Researcher: The target is a DUF357 domain-containing protein from a Thermoplasmata archaeon, with the sequence MELEKRVQKDIELFTKNCGEVEEGIVKSMARKYYEDALYYMEKKDYVTAFGCIAYAHGLIDAIRLQSGEKVAD

The starting minibinder is SKKYEELYSELKSSIIENYKNGDDQAIIDKVAEVTEEIKKLIEEDDDDDDDEAVKIADRMERFFKKDAKVNPFLAAIGFLRFFRAYFLGDDQ

The two are predicted to dock like this:
Amino acid sequence: MELEKRVQKDIELFTKNCGEVEEGIVKSMARKYYEDALYYMEKKDYVTAFGCIAYAHGLIDAIRLQSGEKVAD
Amino acid sequence: SKKYEELYSELKSSIIENYKNGDDQAIIDKVAEVTEEIKKLIEEDDDDDDDEAVKIADRMERFFKKDAKVNPFLAAIGFLRFFRAYFLGDDQ
Repeated sequence: MELEKRVQKDIELFTKNCGEVEEGIVKSMARKYYEDALYYMEKKDYVTAFGCIAYAHGLIDAIRLQSGEKVAD
Repeated sequence: SKKYEELYSELKSSIIENYKNGDDQAIIDKVAEVTEEIKKLIEEDDDDDDDEAVKIADRMERFFKKDAKVNPFLAAIGFLRFFRAYFLGDDQ
């Protein structure tokens, strides 16, 4: 799968995934990385965009792990 | 590949265990170790896509080092997701 398409899929998934966790500073950090991903997609820097969105998902996963929820693989 | 899957599982277990023990430095050290192993695996996989994989590994390392200053556990989970997403085919 082309890196651009992988990034776009994760960006779309983030909006669904993000809504399931409580607001807080870690969620705000994740949202900032999501916004950075959109910016770098526009710049066609797909490596940086991919890193931003993957990391944003990781921060959401960390919120769930700290609350005792199962972390998605 | 199977080597990436094994490395991923090892890292995930280490992050969780060291978080339970409150050992932030062990988390940081393990991520650094895994970063170097990923780079070695990229070199062993003599493929035309090496430049992209090298750039990805570099980004994973840079993002982790930045955010580990704030919260090593959160940074490590971000690194783990980044690793899974690229090297293991997260959408499978």

Modeller: Every structure and outcome here is a computer prediction, with no binding measurements behind it.

Researcher: After I77L/A85E, does the binder hold the target more or less avidly?

Modeller: Apparently neither; predicted binding is unchanged, so the starting design remains our template. On binder helix 4, Leu77 keeps target Ala62 but trades Gly58 and Asp61 for Leu65. Glu85 retains alanine's contact with target Phe50 and backbone hydrogen bond to Arg6. It also sits near the like-charged target Asp10, which a new salt bridge from binder Asp90 to target Lys9 may offset.

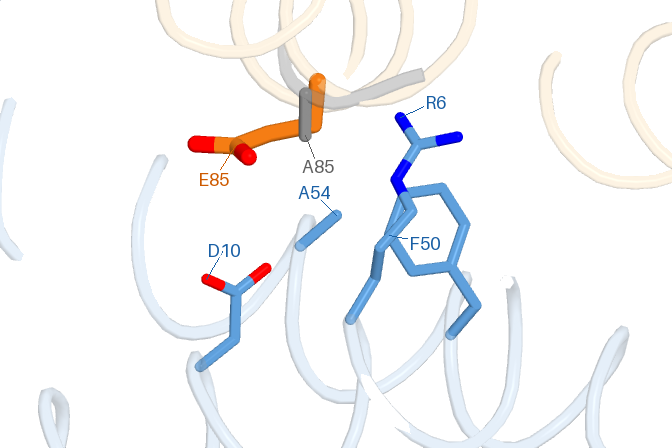
A85E near target Arg6, Asp10 and Phe50, with the old side chain gray, the new one orange and target residues blue. Dashes in these pictures mark polar contacts in a single prediction; only those that persist from model to model count as bonds in the text.

Researcher: What's R84Y likely to do to binding?

Modeller: Likely nothing, by the prediction, and the template stands. Arg84, on helix 4, hydrogen-bonds to the backbone of target Ala72. The tyrosine cannot be placed reliably, so the contacts offer no explanation.

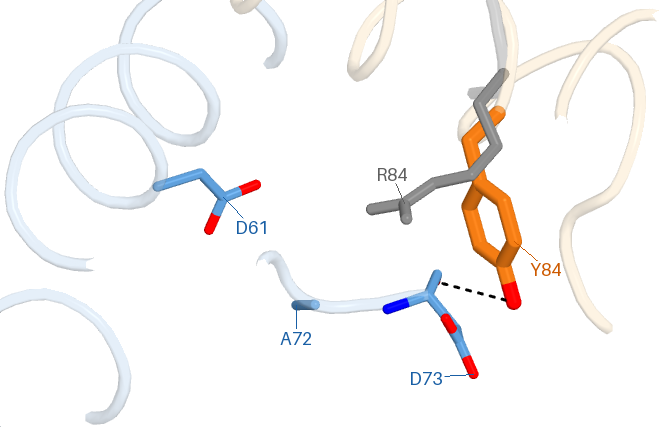
R84Y with target Asp61, Ala72 and Asp73.

Researcher: If the K12R variant were made, would it lose grip on the target?

Modeller: No, its predicted grip stays the same, so we keep lysine. Lys12, on helix 1, forms a salt bridge with target Asp73, whereas arginine finds no lasting partner. Binder Leu74 also loses target Ala62. Neither contact seems essential.

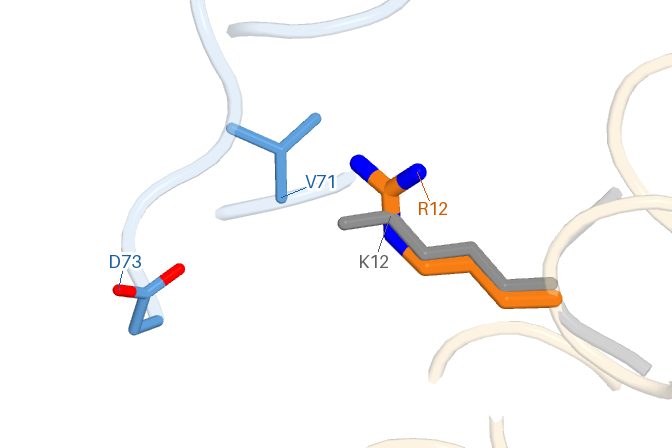
K12R with target Val71 and Asp73.

Researcher: Evaluate the effect of R59E on affinity.

Modeller: There is no discernible effect on computed affinity, and the template stays. On helix 3, arginine's hydrogen bond to target Thr48 gives way to glutamate resting against Val47. Binder Arg84 gains a salt bridge to target Asp61, while binder Leu74 loses target Ala62. The site appears to tolerate either charge.

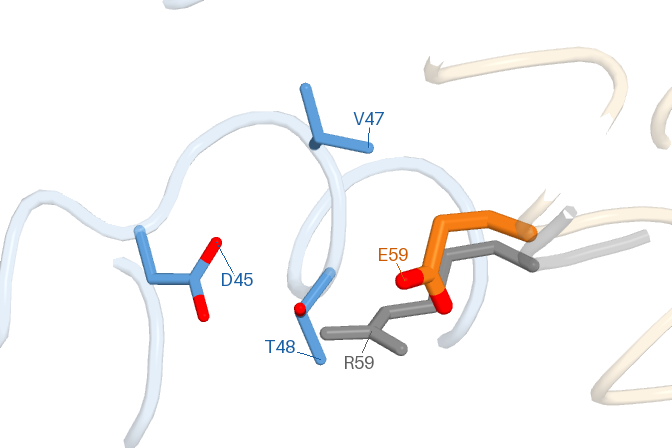
R59E with target Asp45, Val47 and Thr48.

Researcher: Does G78A/F82V make binding more or less avid?

Modeller: Far more avid, the prediction suggests, and this becomes the template. Both positions lie on helix 4. Gly78 only grazes the target, but alanine's methyl nestles against Tyr55, Gly58 and Leu59. Phe82 covers target Phe50, Gly51 and Ala54, while the smaller valine meets Ala54 and Tyr55.

Helix 3 adjusts too: binder Glu52 reaches target Val47 and binder Lys55 bonds with target Asp45 and Thr48, though a few other contacts lapse. Filling a small gap while trimming a bulky ring may seat the helices better, but neither replacement can take the credit alone.

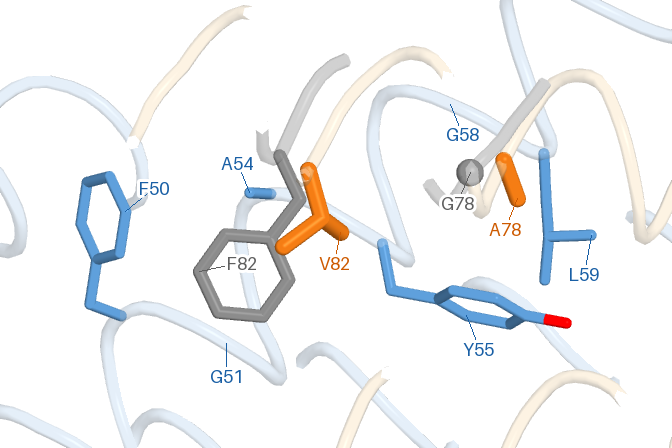
G78A/F82V with target Phe50, Gly51, Ala54, Tyr55, Gly58 and Leu59.

Researcher: What is A78K likely to do?

Modeller: Likely diminish binding greatly, according to the model, so alanine stays. Lysine has no dependable modelled position. I infer that the snug, uncharged site formed by target Tyr55, Gly58 and Leu59 cannot house a long, charged side chain.

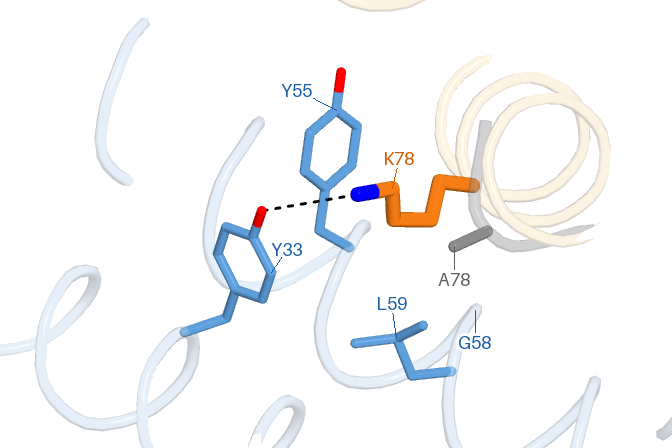
A78K with target Tyr33, Tyr55, Gly58 and Leu59.

Researcher: Would an I56F/A78V variant lose grip?

Modeller: Yes, its predicted grip loosens sharply, and we discard it. Ile56, on helix 3, touches target Val47, and Ala78 fits against target Tyr55, Gly58 and Leu59. Neither new side chain can be located with confidence. Both add bulk, so crowding is plausible, but either could be responsible.

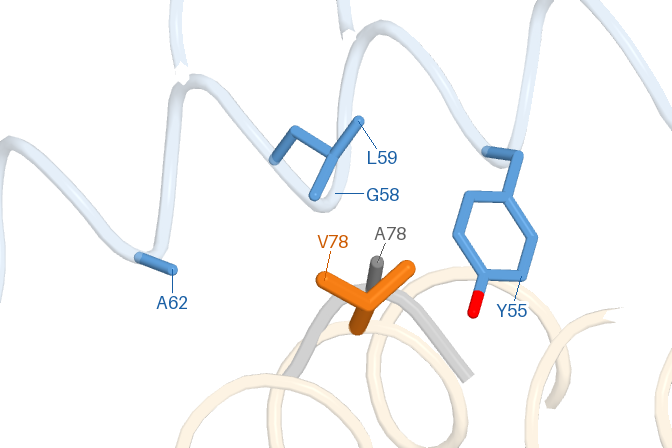
A78V with target Tyr55, Gly58, Leu59 and Ala62.

Researcher: How does A85S affect affinity?

Modeller: Computed affinity shows no discernible change, leaving the template in place. Serine keeps alanine's contact with target Phe50 and adds a backbone hydrogen bond to Arg6. Such a bond needs no hydroxyl, and may do little more than replace one with water.

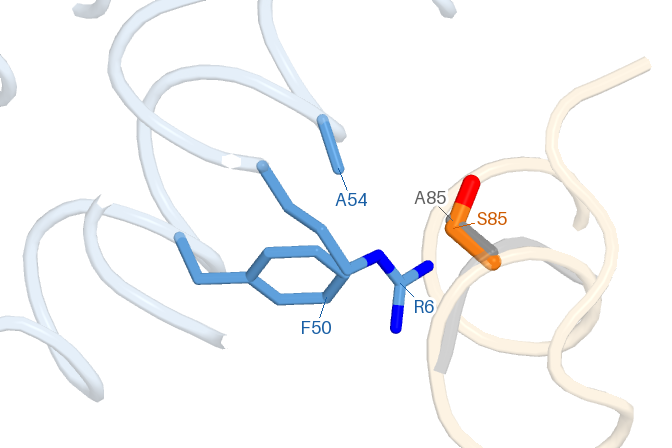
A85S with target Arg6, Phe50 and Ala54.

Researcher: After Y19F/A85G, is binding more or less avid?

Modeller: Neither, it seems from the model, so neither replacement is kept. On helix 1, both rings at position 19 merely brush target Gln66. Gly85 gives up target Phe50 but hydrogen-bonds to Arg6 through its backbone. Binder Arg81 switches its salt bridge from target Asp61 to Asp10 and touches Ala54. These exchanges may balance out.

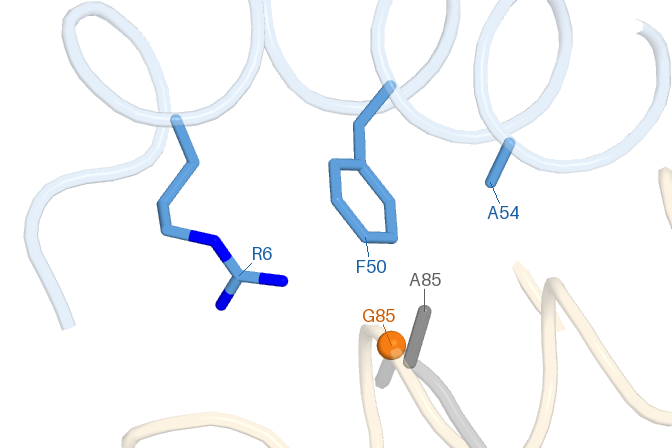
A85G with target Arg6, Phe50 and Ala54.

Researcher: What would you expect K12N to do to binding?

Modeller: Nothing is expected, and the template is unchanged. Lys12 now only skims target Asp73, and asparagine makes no consistent contact, so there is probably little to lose.

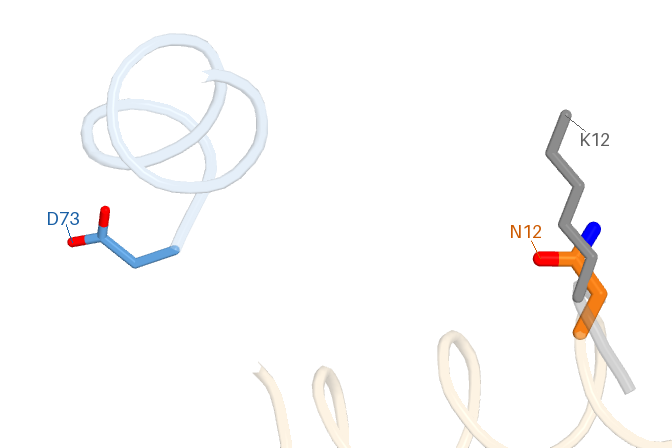
K12N with target Asp73.

Researcher: If A75L were made, would the binder lose grip?

Modeller: Yes, the modelled grip becomes far looser, so we retain Ala75. On helix 4, alanine lightly touches target Tyr55 and Leu59, while leucine presses against both and Met29. Binder Ile56 and Phe63 gain contacts, but binder Asp67 loses its hydrogen bond to target Tyr55 and its packing with Tyr33, and binder Lys55 loses its bond to target Thr48. The branched side chain may wedge the surfaces out of register, despite its hydrophobic surroundings.

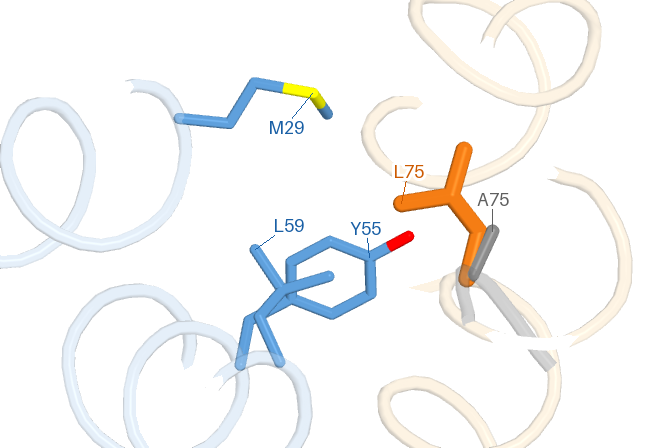
A75L with target Met29, Tyr55 and Leu59.

Researcher: Evaluate R81K for its effect on affinity.

Modeller: Predicted affinity increases, and this is the new template. On helix 4, lysine preserves arginine's salt bridge to target Asp61 and its contact with Gly58, while letting go of His57 in this model. A slimmer positive group may fit more easily, though the contacts alone don't explain the gain.

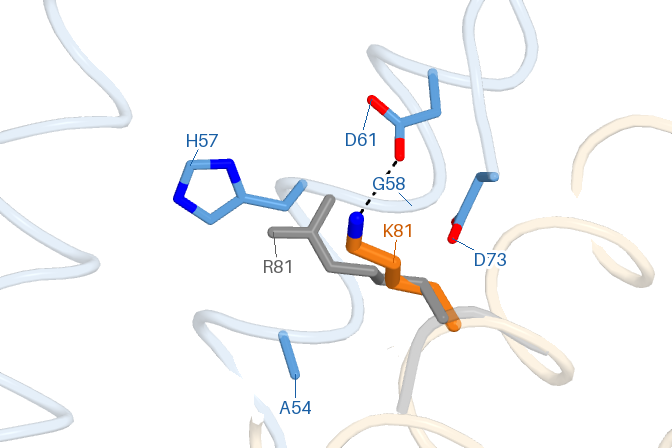
R81K with target Ala54, His57, Gly58 and Asp61.

Researcher: With Q92N, does the binder attach more or less avidly?

Modeller: Predicted binding looks unchanged, so glutamine stays. In the binder's terminal loop, Gln92 has no stable partner, and asparagine only glances off target Arg6 and Asp10. This end probably contributes little.

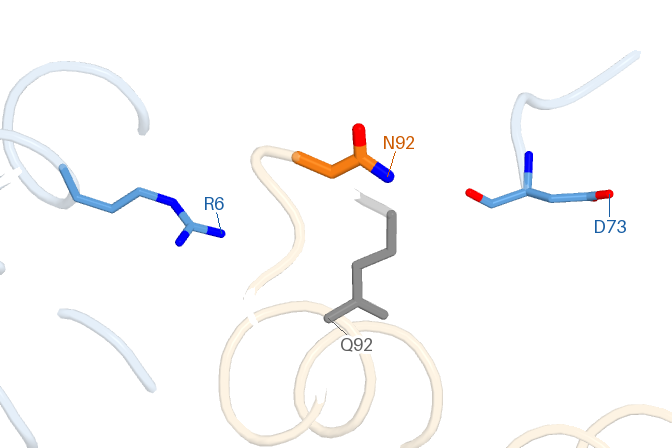
Q92N with target Arg6 and Asp73, the old binder laid onto the new pose.

Researcher: What's R59K likely to do?

Modeller: Likely nothing to predicted binding, and the template holds. Arg59 now hydrogen-bonds to target Tyr40 and lies against Thr48, whereas lysine scarcely reaches Thr48. As with glutamate earlier, arginine's contacts appear dispensable.

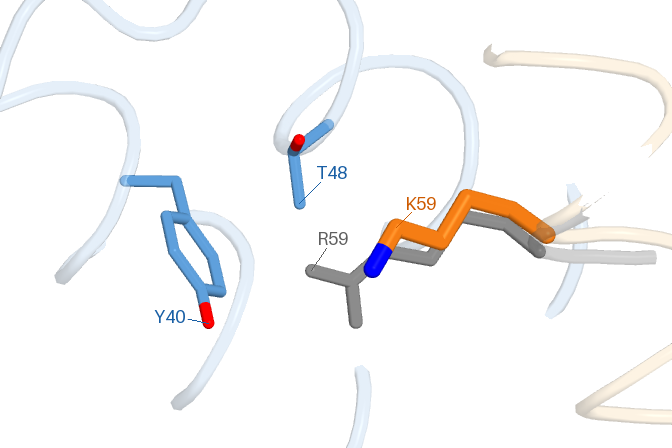
R59K with target Tyr40 and Thr48.

Researcher: Would the A75E variant lose grip?

Modeller: No, its computed grip stays the same, and we carry on with alanine. Where alanine just grazes target Tyr55, glutamate makes side-chain and backbone hydrogen bonds with it. Binder Asp67 meanwhile loses its bonds to target Tyr33 and Tyr55. Glutamate may take over part of that role, which leucine's side chain cannot do, so size alone doesn't decide this position.

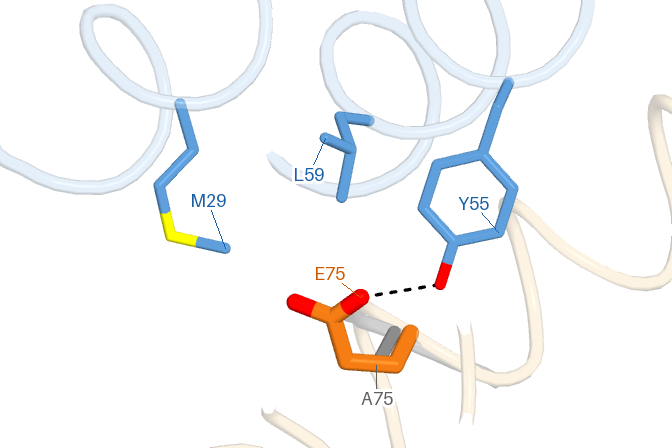
A75E with target Met29, Tyr55 and Leu59.

Researcher: Assess the effect of L74V on affinity.

Modeller: Affinity increases in the prediction, making this the template. On helix 4, leucine touches target Val26, Ala62 and Gln66. Valine keeps the first two and exchanges the polar Gln66 for Leu59. The shorter side chain probably matches this hydrophobic patch more closely.

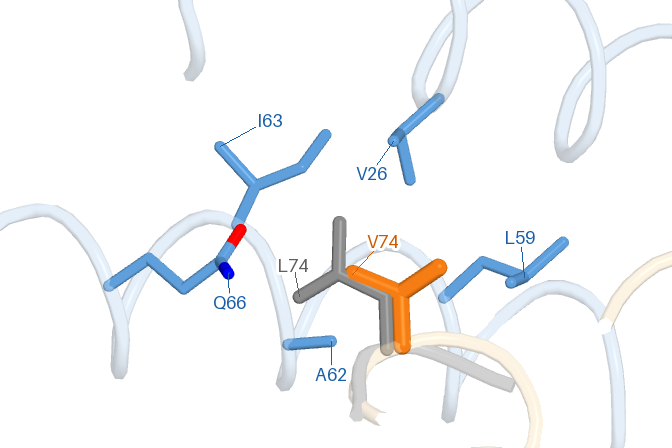
L74V with target Val26, Leu59, Ala62 and Gln66.

Researcher: After E52D, is binding more or less avid?

Modeller: Apparently neither, as modelled, so glutamate remains. Both acids rest against target Val47 from helix 3, and shortening the side chain by one carbon seems immaterial to that contact.

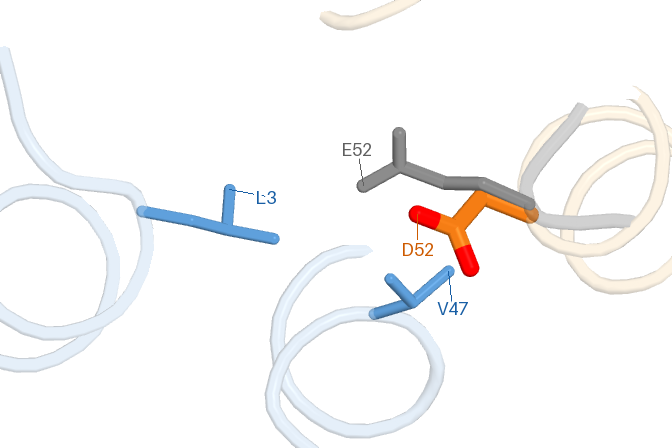
E52D with target Leu3 and Val47.

Researcher: What is A78E/Y86W likely to do to binding?

Modeller: Likely diminish it greatly, by the prediction, so the template is retained. Glu78 keeps target Tyr55 and Leu59 but loses Gly58. At the end of helix 4, Trp86 adds target Leu3 to tyrosine's contact with Phe50. Binder Arg59 and Lys81 gain contacts, but binder Phe63 loses target Cys52 and a backbone bond to Tyr55, and binder Asp67 loses target Met29. A charge in alanine's tight site is my suspect, given the lysine result, although tryptophan's part isn't isolated.

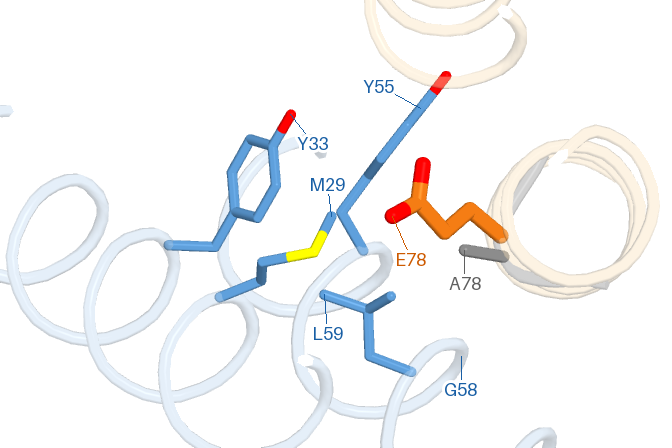
A78E with target Met29, Tyr33, Tyr55, Gly58 and Leu59.

Researcher: Which design is best overall?

Modeller: The one carrying L74V/G78A/R81K/F82V, with a confidently modelled interface and far better predicted binding than the start. Its sequence is SKKYEELYSELKSSIIENYKNGDDQAIIDKVAEVTEEIKKLIEEDDDDDDDEAVKIADRMERFFKKDAKVNPFVAAIAFLKVFRAYFLGDDQ

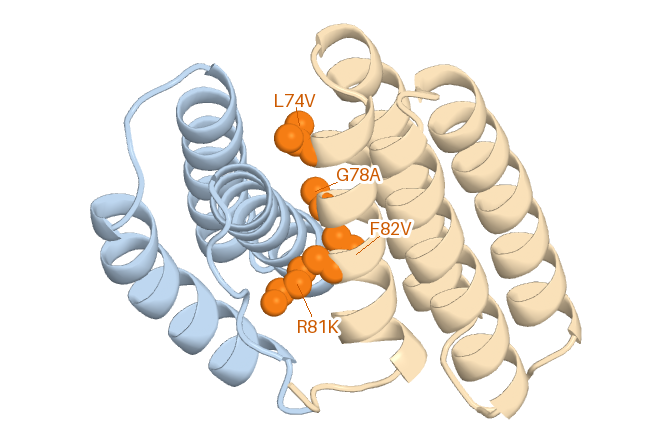
The final complex, with the target pale blue, the binder pale orange and side chains that differ from the start as orange spheres.

Researcher: What does this target want from a binder?

Modeller: The predictions favor compact hydrophobic side chains along binder helix 4: Val74 against target Val26, Leu59 and Ala62, Ala78 against target Tyr55, Gly58 and Leu59, and Val82 against target Ala54 and Tyr55. The last two are supported as a pair. Position 81 needs to reach target Asp61 with a positive charge, as I read it, and lysine is favored over arginine.

Around these, binder Phe73 and Ile77 cover target Leu65, and binder Ala85 and Tyr86 meet target Phe50. On helix 3, binder Phe63 and Asp67 engage target Tyr33 and Tyr55, binder Ile56 touches target Val47, and binder Lys55 pairs with target Asp45, though none of these is tested alone. Binder positions 12, 52, 59, 84, 85 and 92 tolerate the replacements tried.

The models argue against leucine at binder position 75 and against enlarging Ala78, since every variant that does so is predicted to bind far worse, albeit with a second replacement in two cases. Near target Tyr55 and Gly58, they favor a close fit over added bulk.